# Reading a minibinder's interface with ribonuclease VapC

Our starting design was a helical minibinder of 92 residues, lying with its first and third helices against a mostly helical surface of the bacterial ribonuclease VapC. All the structures and binding effects we will discuss were computed, and none was measured.

The target: MRACTAWILDANVVSEMMRPAPEPKVARFLDGIAAEGIGFSAVTVWEVVDGIGRLDPGRRRDDLTERFQGIVDDLFEERIFDWTAADARACALILETKRRRGEPLDDHLPDAMIAGTAVSHGLRIVTRNERDFRNTGAATVNPWTQTRIAG

The starting binder: GDDEERRERRLIRFYRRQLELAQRYINALEQFAALIDPEGTLLGDFDEALRRVRALLDGDFTEEDFEEFSRYFRRFIRQMARDYSRLLDRMN

Modelled complex:
């Protein structure tokens, strides 16, 4: 079986797909790569849960919870990547590389963890903010600006 | 009614899956901490975090229990990020 996963989604892409009317470019890009396998890190799942949990109780929070629950349920297959020791090692090397290059230290640990998973598994990251993954060794694509997938 | 009870059971099942993911996330942060700070100066209280998540997973919990854990876990993650930042600053 070639049910390999080739792509992982950053939280901002998942958040976009939770909107009632997602940006058509993003939706088309994801449709175009779906056969190659799309997943996301357990780190991303918890980032989304945390973001929703910061909202006041009410209809908006409930709606977002239900939408994300649907996304997670649809990806019950092995498309949510656990954080592994190999991922942790890749993450540590990524952070050391950023330090040696004198890059601004990122106090947002989740991006480095996602990059570690991507490098460890040979995955490409779908993200709105490619700059967050600069010099990590992970390949990125921004579906809001990608023109090659015009179909 | 029955609709309300079904929604609540689905919500609790969803929260249980999120707690399972949180447990794996805590374990991953512990492994990461051990790699970058072998002398243990960057340690969060991983034992406390694991105790809290396991206590919920081992039994029945309410939405309020999950919300309390979520607030705790958010603080735990933020503290880990601050501790890591300080370690990197010292290494520069």
């Amino acid at each position: 079986m070639r049910a390999c996963t080739a792509w992982i989604l950053d939280a901002n892409v998942v958040s976009e797909m939770m909107r009632p009317a997602p940006e058509p470019k993003v939706a088309r890009f994801l449709d175009g790569i779906a056969a190659e396998g799309i997943g996301f890190s357990a780190v991303t799942v918890w980032e989304v849960v945390d973001g929703i949990g910061r909202l006041d109780p009410g209809r908006r929070r409930d709606d977002l919870t239900e939408r994300f629950q649907g996304i997670v349920d649809d990806l019950f297959e092995e498309r949510i990547f656990d954080w592994t020791a190999a991922d942790a090692r890749a993450c540590a090397l990524i952070l050391e590389t950023k330090r040696r290059r004198g890059e601004p230290l990122d106090d947002h640990l989740p991006d480095a963890m996602i990059a570690g998973t991507a490098v460890s598994h040979g995955l490409r990251i779908v993200t709105r903010n490619e700059r967050d993954f600069r010099n990590t060794g992970a390949a990125t694509v921004n579906p809001w600006t990608q023109t090659r997938i015009a179909g | 009614g029955d609709d309300e009870e079904r929604r609540e059971r689905r919500l609790i099942r969803f929260y249980r899956r999120q707690l399972e993911l949180a447990q794996r996330y805590i374990n991953a942060l512990e492994q990461f901490a051990a790699l970058i700070d072998p002398e243990g100066t960057l340690l969060g209280d991983f034992d406390e975090a694991l105790r809290r998540v396991r206590a919920l997973l081992d039994g029945d919990f309410t939405e309020e229990d999950f919300e309390e854990f979520s607030r705790y876990f958010r603080r735990f993650i933020r503290q880990m990020a601050r501790d890591y930042s300080r370690l990197l600053d010292r290494m520069n």

Along binder helix 1, F14 lay against target F68 and V72, Y25 against target W46 and M113, and F32 against target A88, C91 and A92. From binder helix 3, F66, F69 and F73 gathered around that same W46. Binder R17, R24 and R74 formed salt bridges with target D73, D82 and D50, respectively. Each step was made on the current lead and compared with it, beginning with this design.

## 1. R78→K/Y84→F

The R78→K/Y84→F variant was predicted to bind about as strongly as the start, which remained the current lead. On helix 3, R78 had no lasting partner, while lysine sat near the like charge of target R54. Without its hydroxyl, ring 84 moved from target L95 to L109, and binder L88 took up L95.

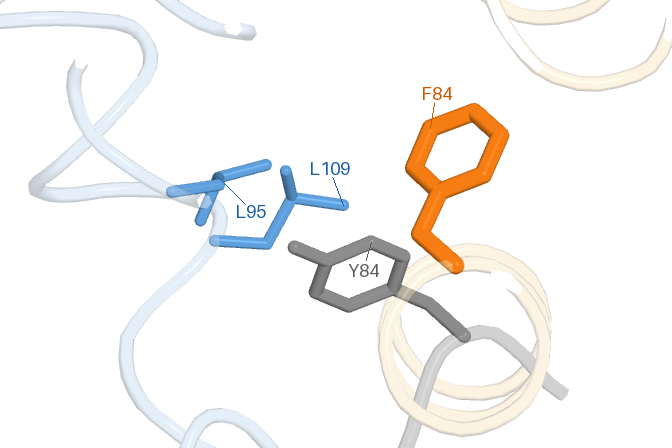
Y84→F, with the old side chain in gray, the new one in orange, and target L95 and L109 in blue. Dashes in these pictures mark polar contacts in a single prediction; only those that persist from model to model count as bonds in the text.

## 2. M91→E

Introduced into this binder, M91→E was a neutral change for predicted binding and was not kept. Neither side chain held a steady target contact from the end of helix 3, which may be why the added charge mattered little.

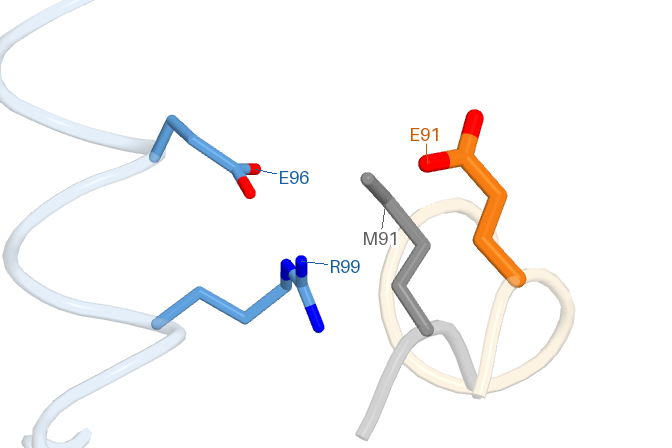
M91→E, shown with target E96 and R99.

## 3. F73→D

For F73→D, the computation gave weaker binding. The phenylalanine on helix 3 had rested against target W46. The variant could not be placed reliably, so its contacts are uncertain, but a short, charged aspartate was presumably a poor replacement for a ring beside tryptophan. F73 stayed.

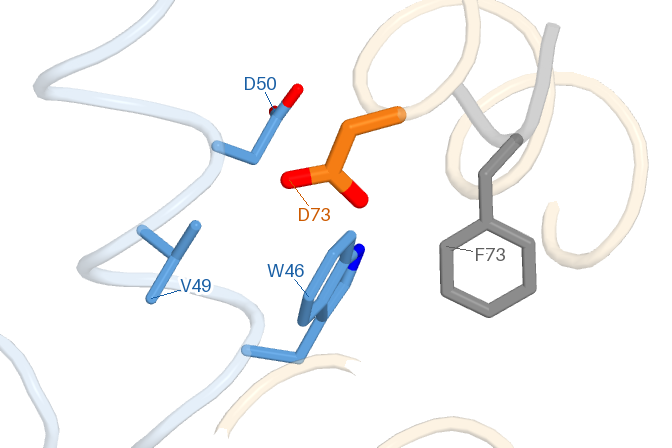
F73→D laid onto the earlier design's pose, with target W46, V49 and D50.

## 4. Q31→A/S85→V

When Q31→A/S85→V went into the binder, predicted affinity held, and the current lead stood. Q31 on helix 1 had only grazed target T84 and A85, and alanine found no regular partner. On helix 3, valine turned serine's glancing contact with target L105 into nonpolar packing, yet the pair brought no clear benefit.

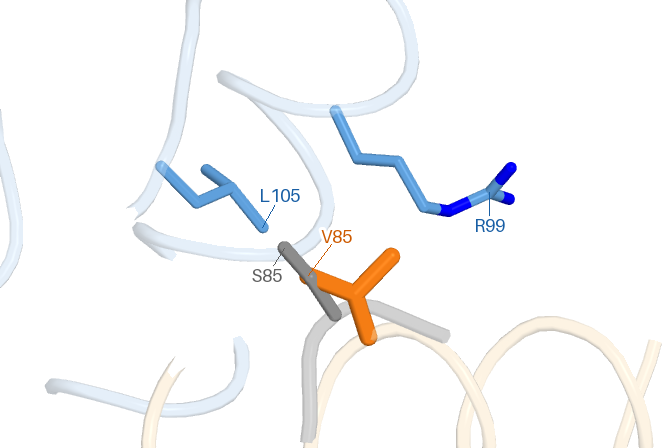
S85→V with target R99 and L105, the old binder laid onto the new pose.

## 5. F14→L/N92→E

With F14→L/N92→E, the modelled hold on the target was essentially unchanged, and neither substitution was kept. On helix 1, F14 had spanned target T65, F68, Q69 and V72, whereas leucine retained only Q69. At the binder's tail, glutamate replaced asparagine's packing against target R99 with a salt bridge. A loss and a gain may have cancelled, though we cannot separate them.

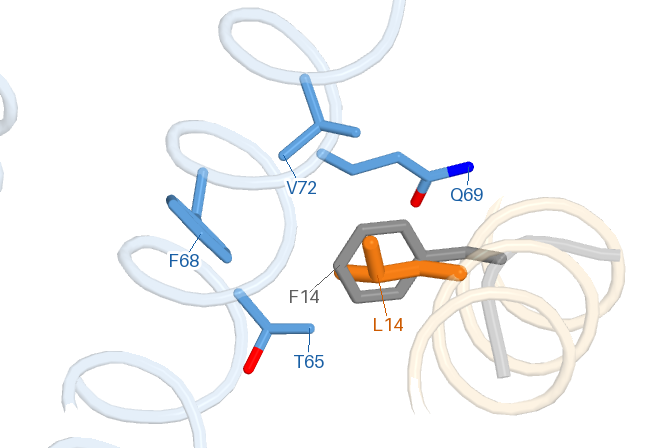
F14→L beside target T65, F68, Q69 and V72.

## 6. F32→Y

The F32→Y variant was expected to bind less strongly and was set aside. F32 on helix 1 had nestled against target A88, C91 and A92. Tyrosine's hydroxyl may have been too bulky or polar for that patch, but without a trustworthy pose this explanation is tentative.

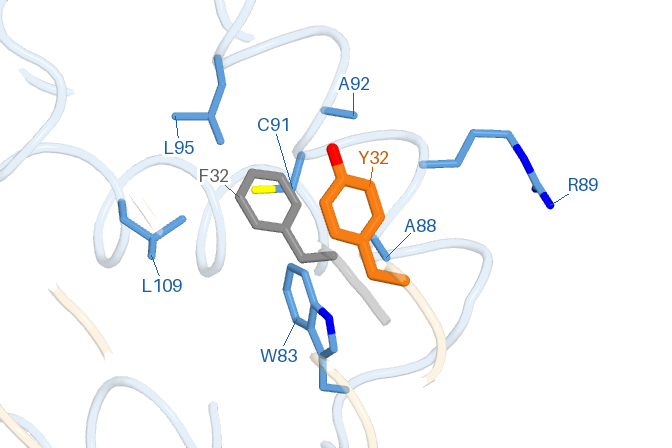
F32→Y among target residues including A88, C91, A92 and L95.

## 7. E63→S/N92→H

In this binder, E63→S/N92→H was neutral for computed binding, leaving the current lead in place. E63 on helix 3 had merely brushed target R61, and the terminal N92 had leaned on target R99. Neither replacement engaged the target consistently, suggesting that those contacts contributed little.

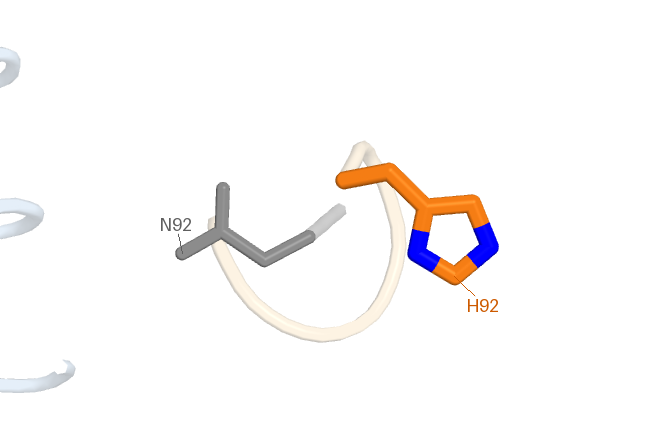
N92→H, the old binder laid onto the new pose, with no target residue near enough to draw.

## 8. S70→R

For S70→R, the computation gave much tighter binding, and this variant became the current lead. Serine on helix 3 had scarcely reached target W46. Arginine lay along target W46, V49, D50 and G53, forming a salt bridge with D50 and a hydrogen bond to the G53 backbone. Binder Q18 and L21 also gained contacts with target W46. Arginine's long stem and charged tip apparently suited a site where nonpolar surface adjoins an acid.

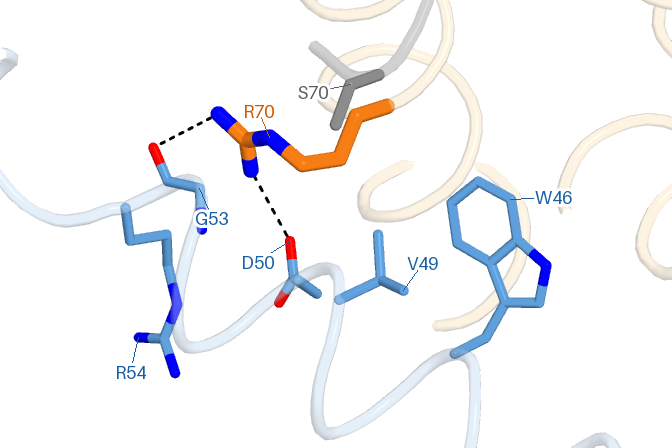
S70→R with target W46, V49, D50, G53 and R54.

## 9. R70→A

When R70→A went into the binder, predicted affinity fell sharply, so arginine stayed. Alanine still touched target W46 but lost the salt bridge to target D50 and the hydrogen bond to target G53. Binder Q18 and L21 also came away from the tryptophan. Touching that ring from position 70 was apparently not enough.

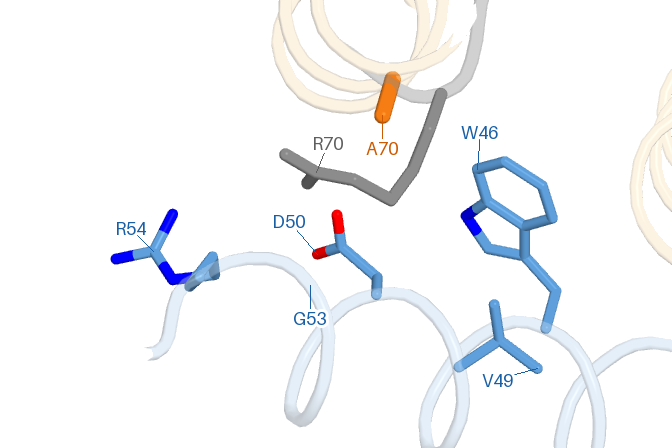
R70→A with target W46, V49, D50, G53 and R54.

## 10. F32→L

With F32→L, the modelled hold tightened greatly, and L32 joined R70 in the current lead. Leucine kept target C91 and A92 and exchanged A88 for L95. Next door, binder Q31 gained packing and a hydrogen bond with target W83, although some packing elsewhere was lost. Recall that tyrosine fared worse here: a smaller, wholly nonpolar side chain may have let helix 1 settle more comfortably.

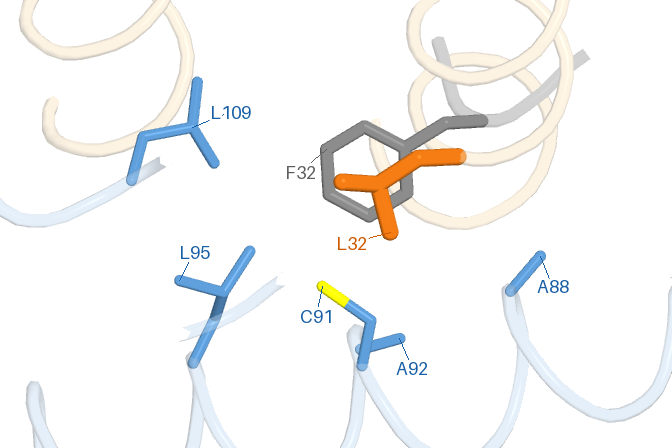
F32→L beside target A88, C91, A92, L95 and L109.

## 11. A22→R

The A22→R variant was predicted to bind far less strongly and was dropped. Both side chains met target W46 from helix 1, but with arginine, binder Q18 lost its packing against target W46 and V49, as did binder R10 against target Q69. The large, charged residue probably crowded a close fit.

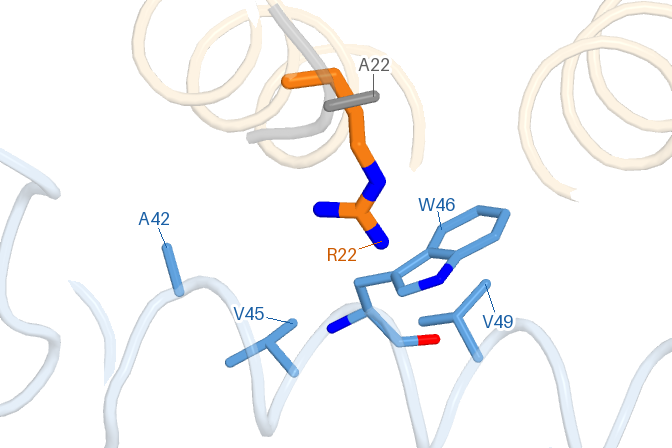
A22→R with target A42, V45, W46 and V49.

## 12. R70→N

Introduced into the current lead, R70→N was a setback for predicted binding and was not kept. Asparagine rested on target W46 without arginine's bonds to target D50 and G53. Like serine and alanine, it seemed to lack the reach and charge that this site rewarded.

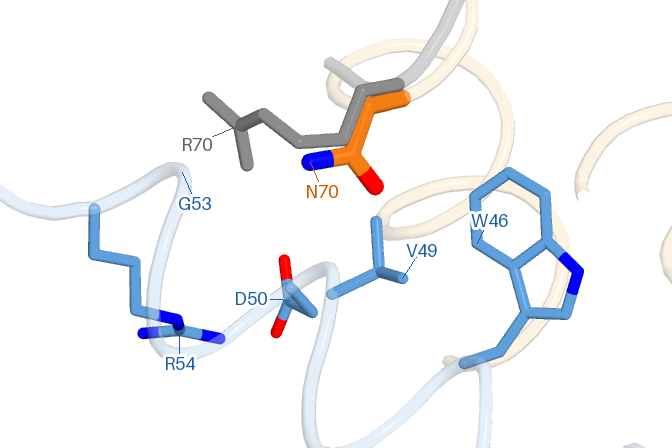
R70→N with target W46, V49, D50, G53 and R54.

## 13. L21→W/L88→M

For L21→W/L88→M, computed binding was weaker, and both leucines stayed. On helix 1, tryptophan retained target V45 and I80 but traded A42 for V72. On helix 3, methionine retained target R99 but lost L95. Binder Q18 also slipped off target W46. The bulky ring may have disturbed the fit, but either substitution could have been responsible.

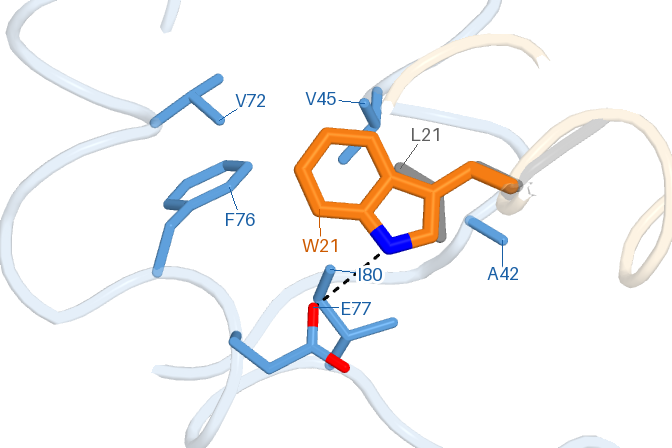
L21→W among target residues including A42, V45, V72 and I80.

## 14. R24→A/A28→L

When R24→A/A28→L went into helix 1, predicted affinity fell steeply, and the pair was discarded. Alanine gave up R24's salt bridge with target D82 and its hydrogen bonds to the backbone of target I80 and F81. Leucine at 28 kept target W83 and added M113, while binder Q31 stopped packing against that tryptophan. Lost polar anchoring, crowding, or both could explain the result.

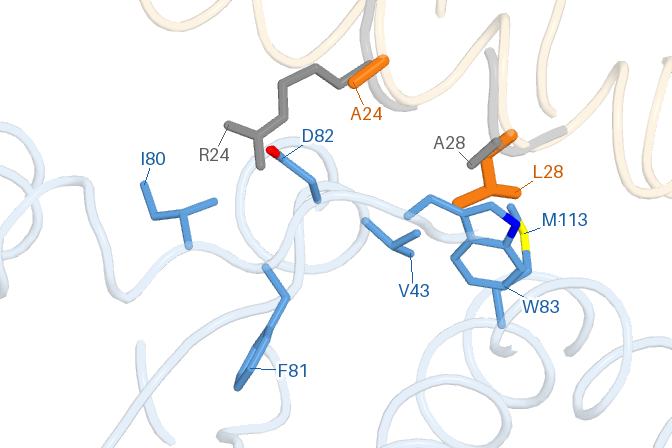
R24→A/A28→L with target V43, I80, F81, D82, W83 and M113.

## 15. Q18→V/L43→Q

With Q18→V/L43→Q, the modelled hold tightened, and both substitutions entered the current lead. On helix 1, valine met target W46 and V49, just as glutamine had. Position 43 on helix 2 had no steady target contact before or after. A nonpolar side chain at 18 plausibly suited those neighbours better, but neither substitution was tried alone, so the credit stays with the pair.

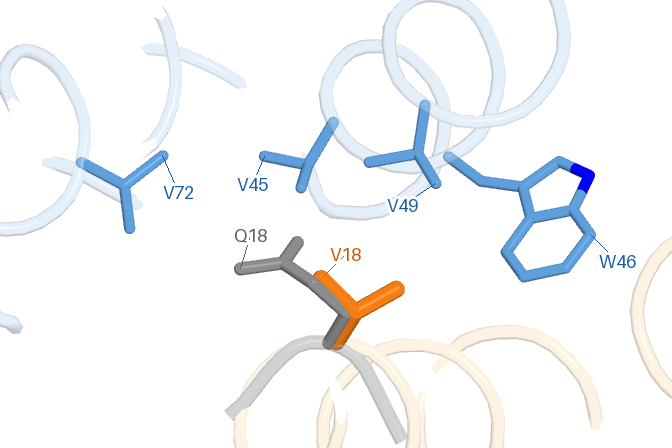
Q18→V beside target V45, W46, V49 and V72.

## 16. R10→D

The R10→D variant was expected to bind about as strongly as the current lead and was not adopted. Both residues made a backbone hydrogen bond from helix 1 to target Q69, which may explain why reversing the charge had so little effect.

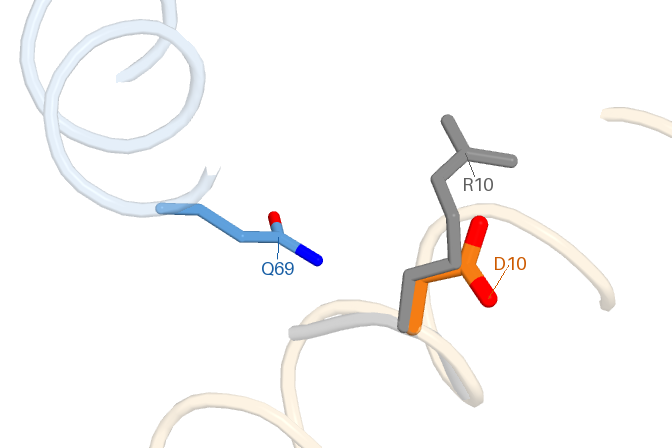
R10→D beside target Q69.

## What this target asks of a binder

The best design overall carried Q18→V/F32→L/L43→Q/S70→R. It was predicted to bind far better than the start, with a confidently modelled interface.

Its sequence: GDDEERRERRLIRFYRRVLELAQRYINALEQLAALIDPEGTLQGDFDEALRRVRALLDGDFTEEDFEEFRRYFRRFIRQMARDYSRLLDRMN

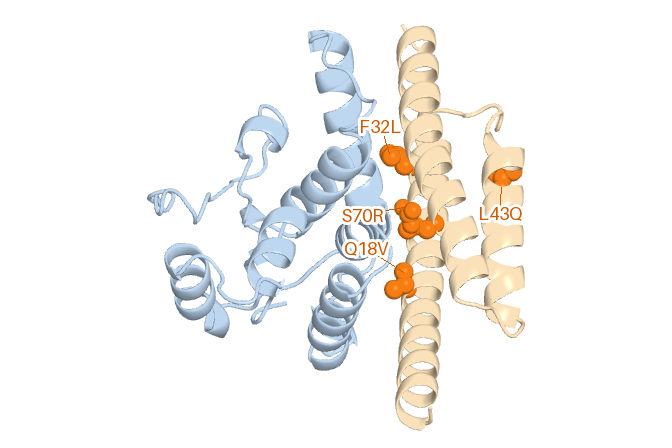
The whole final complex, with the target in pale blue, the binder in pale orange, and side chains that differ from the start as orange spheres.

So what did the predictions favor? First came nonpolar cover around target W46 and V49, supplied by binder V18, A22, Y25, F66, F69 and F73. Beside that cluster, they favored a long, positive side chain at binder position 70, where arginine reached target D50 and the G53 backbone and outranked serine, alanine and asparagine.

Against target C91, A92 and L95, they preferred leucine at binder position 32 to an aromatic ring. They also favored keeping binder R24 and a small A28 along the target loop from I80 to W83, and binder leucines at 21 and 88, though that evidence came from paired substitutions.

The predictions argued against aspartate at binder position 73, tyrosine at 32, a shortened side chain at 70, and arginine at 22. Notice that positions 22 and 70 both faced target W46, yet arginine was favored only at 70, where its charged tip found partners.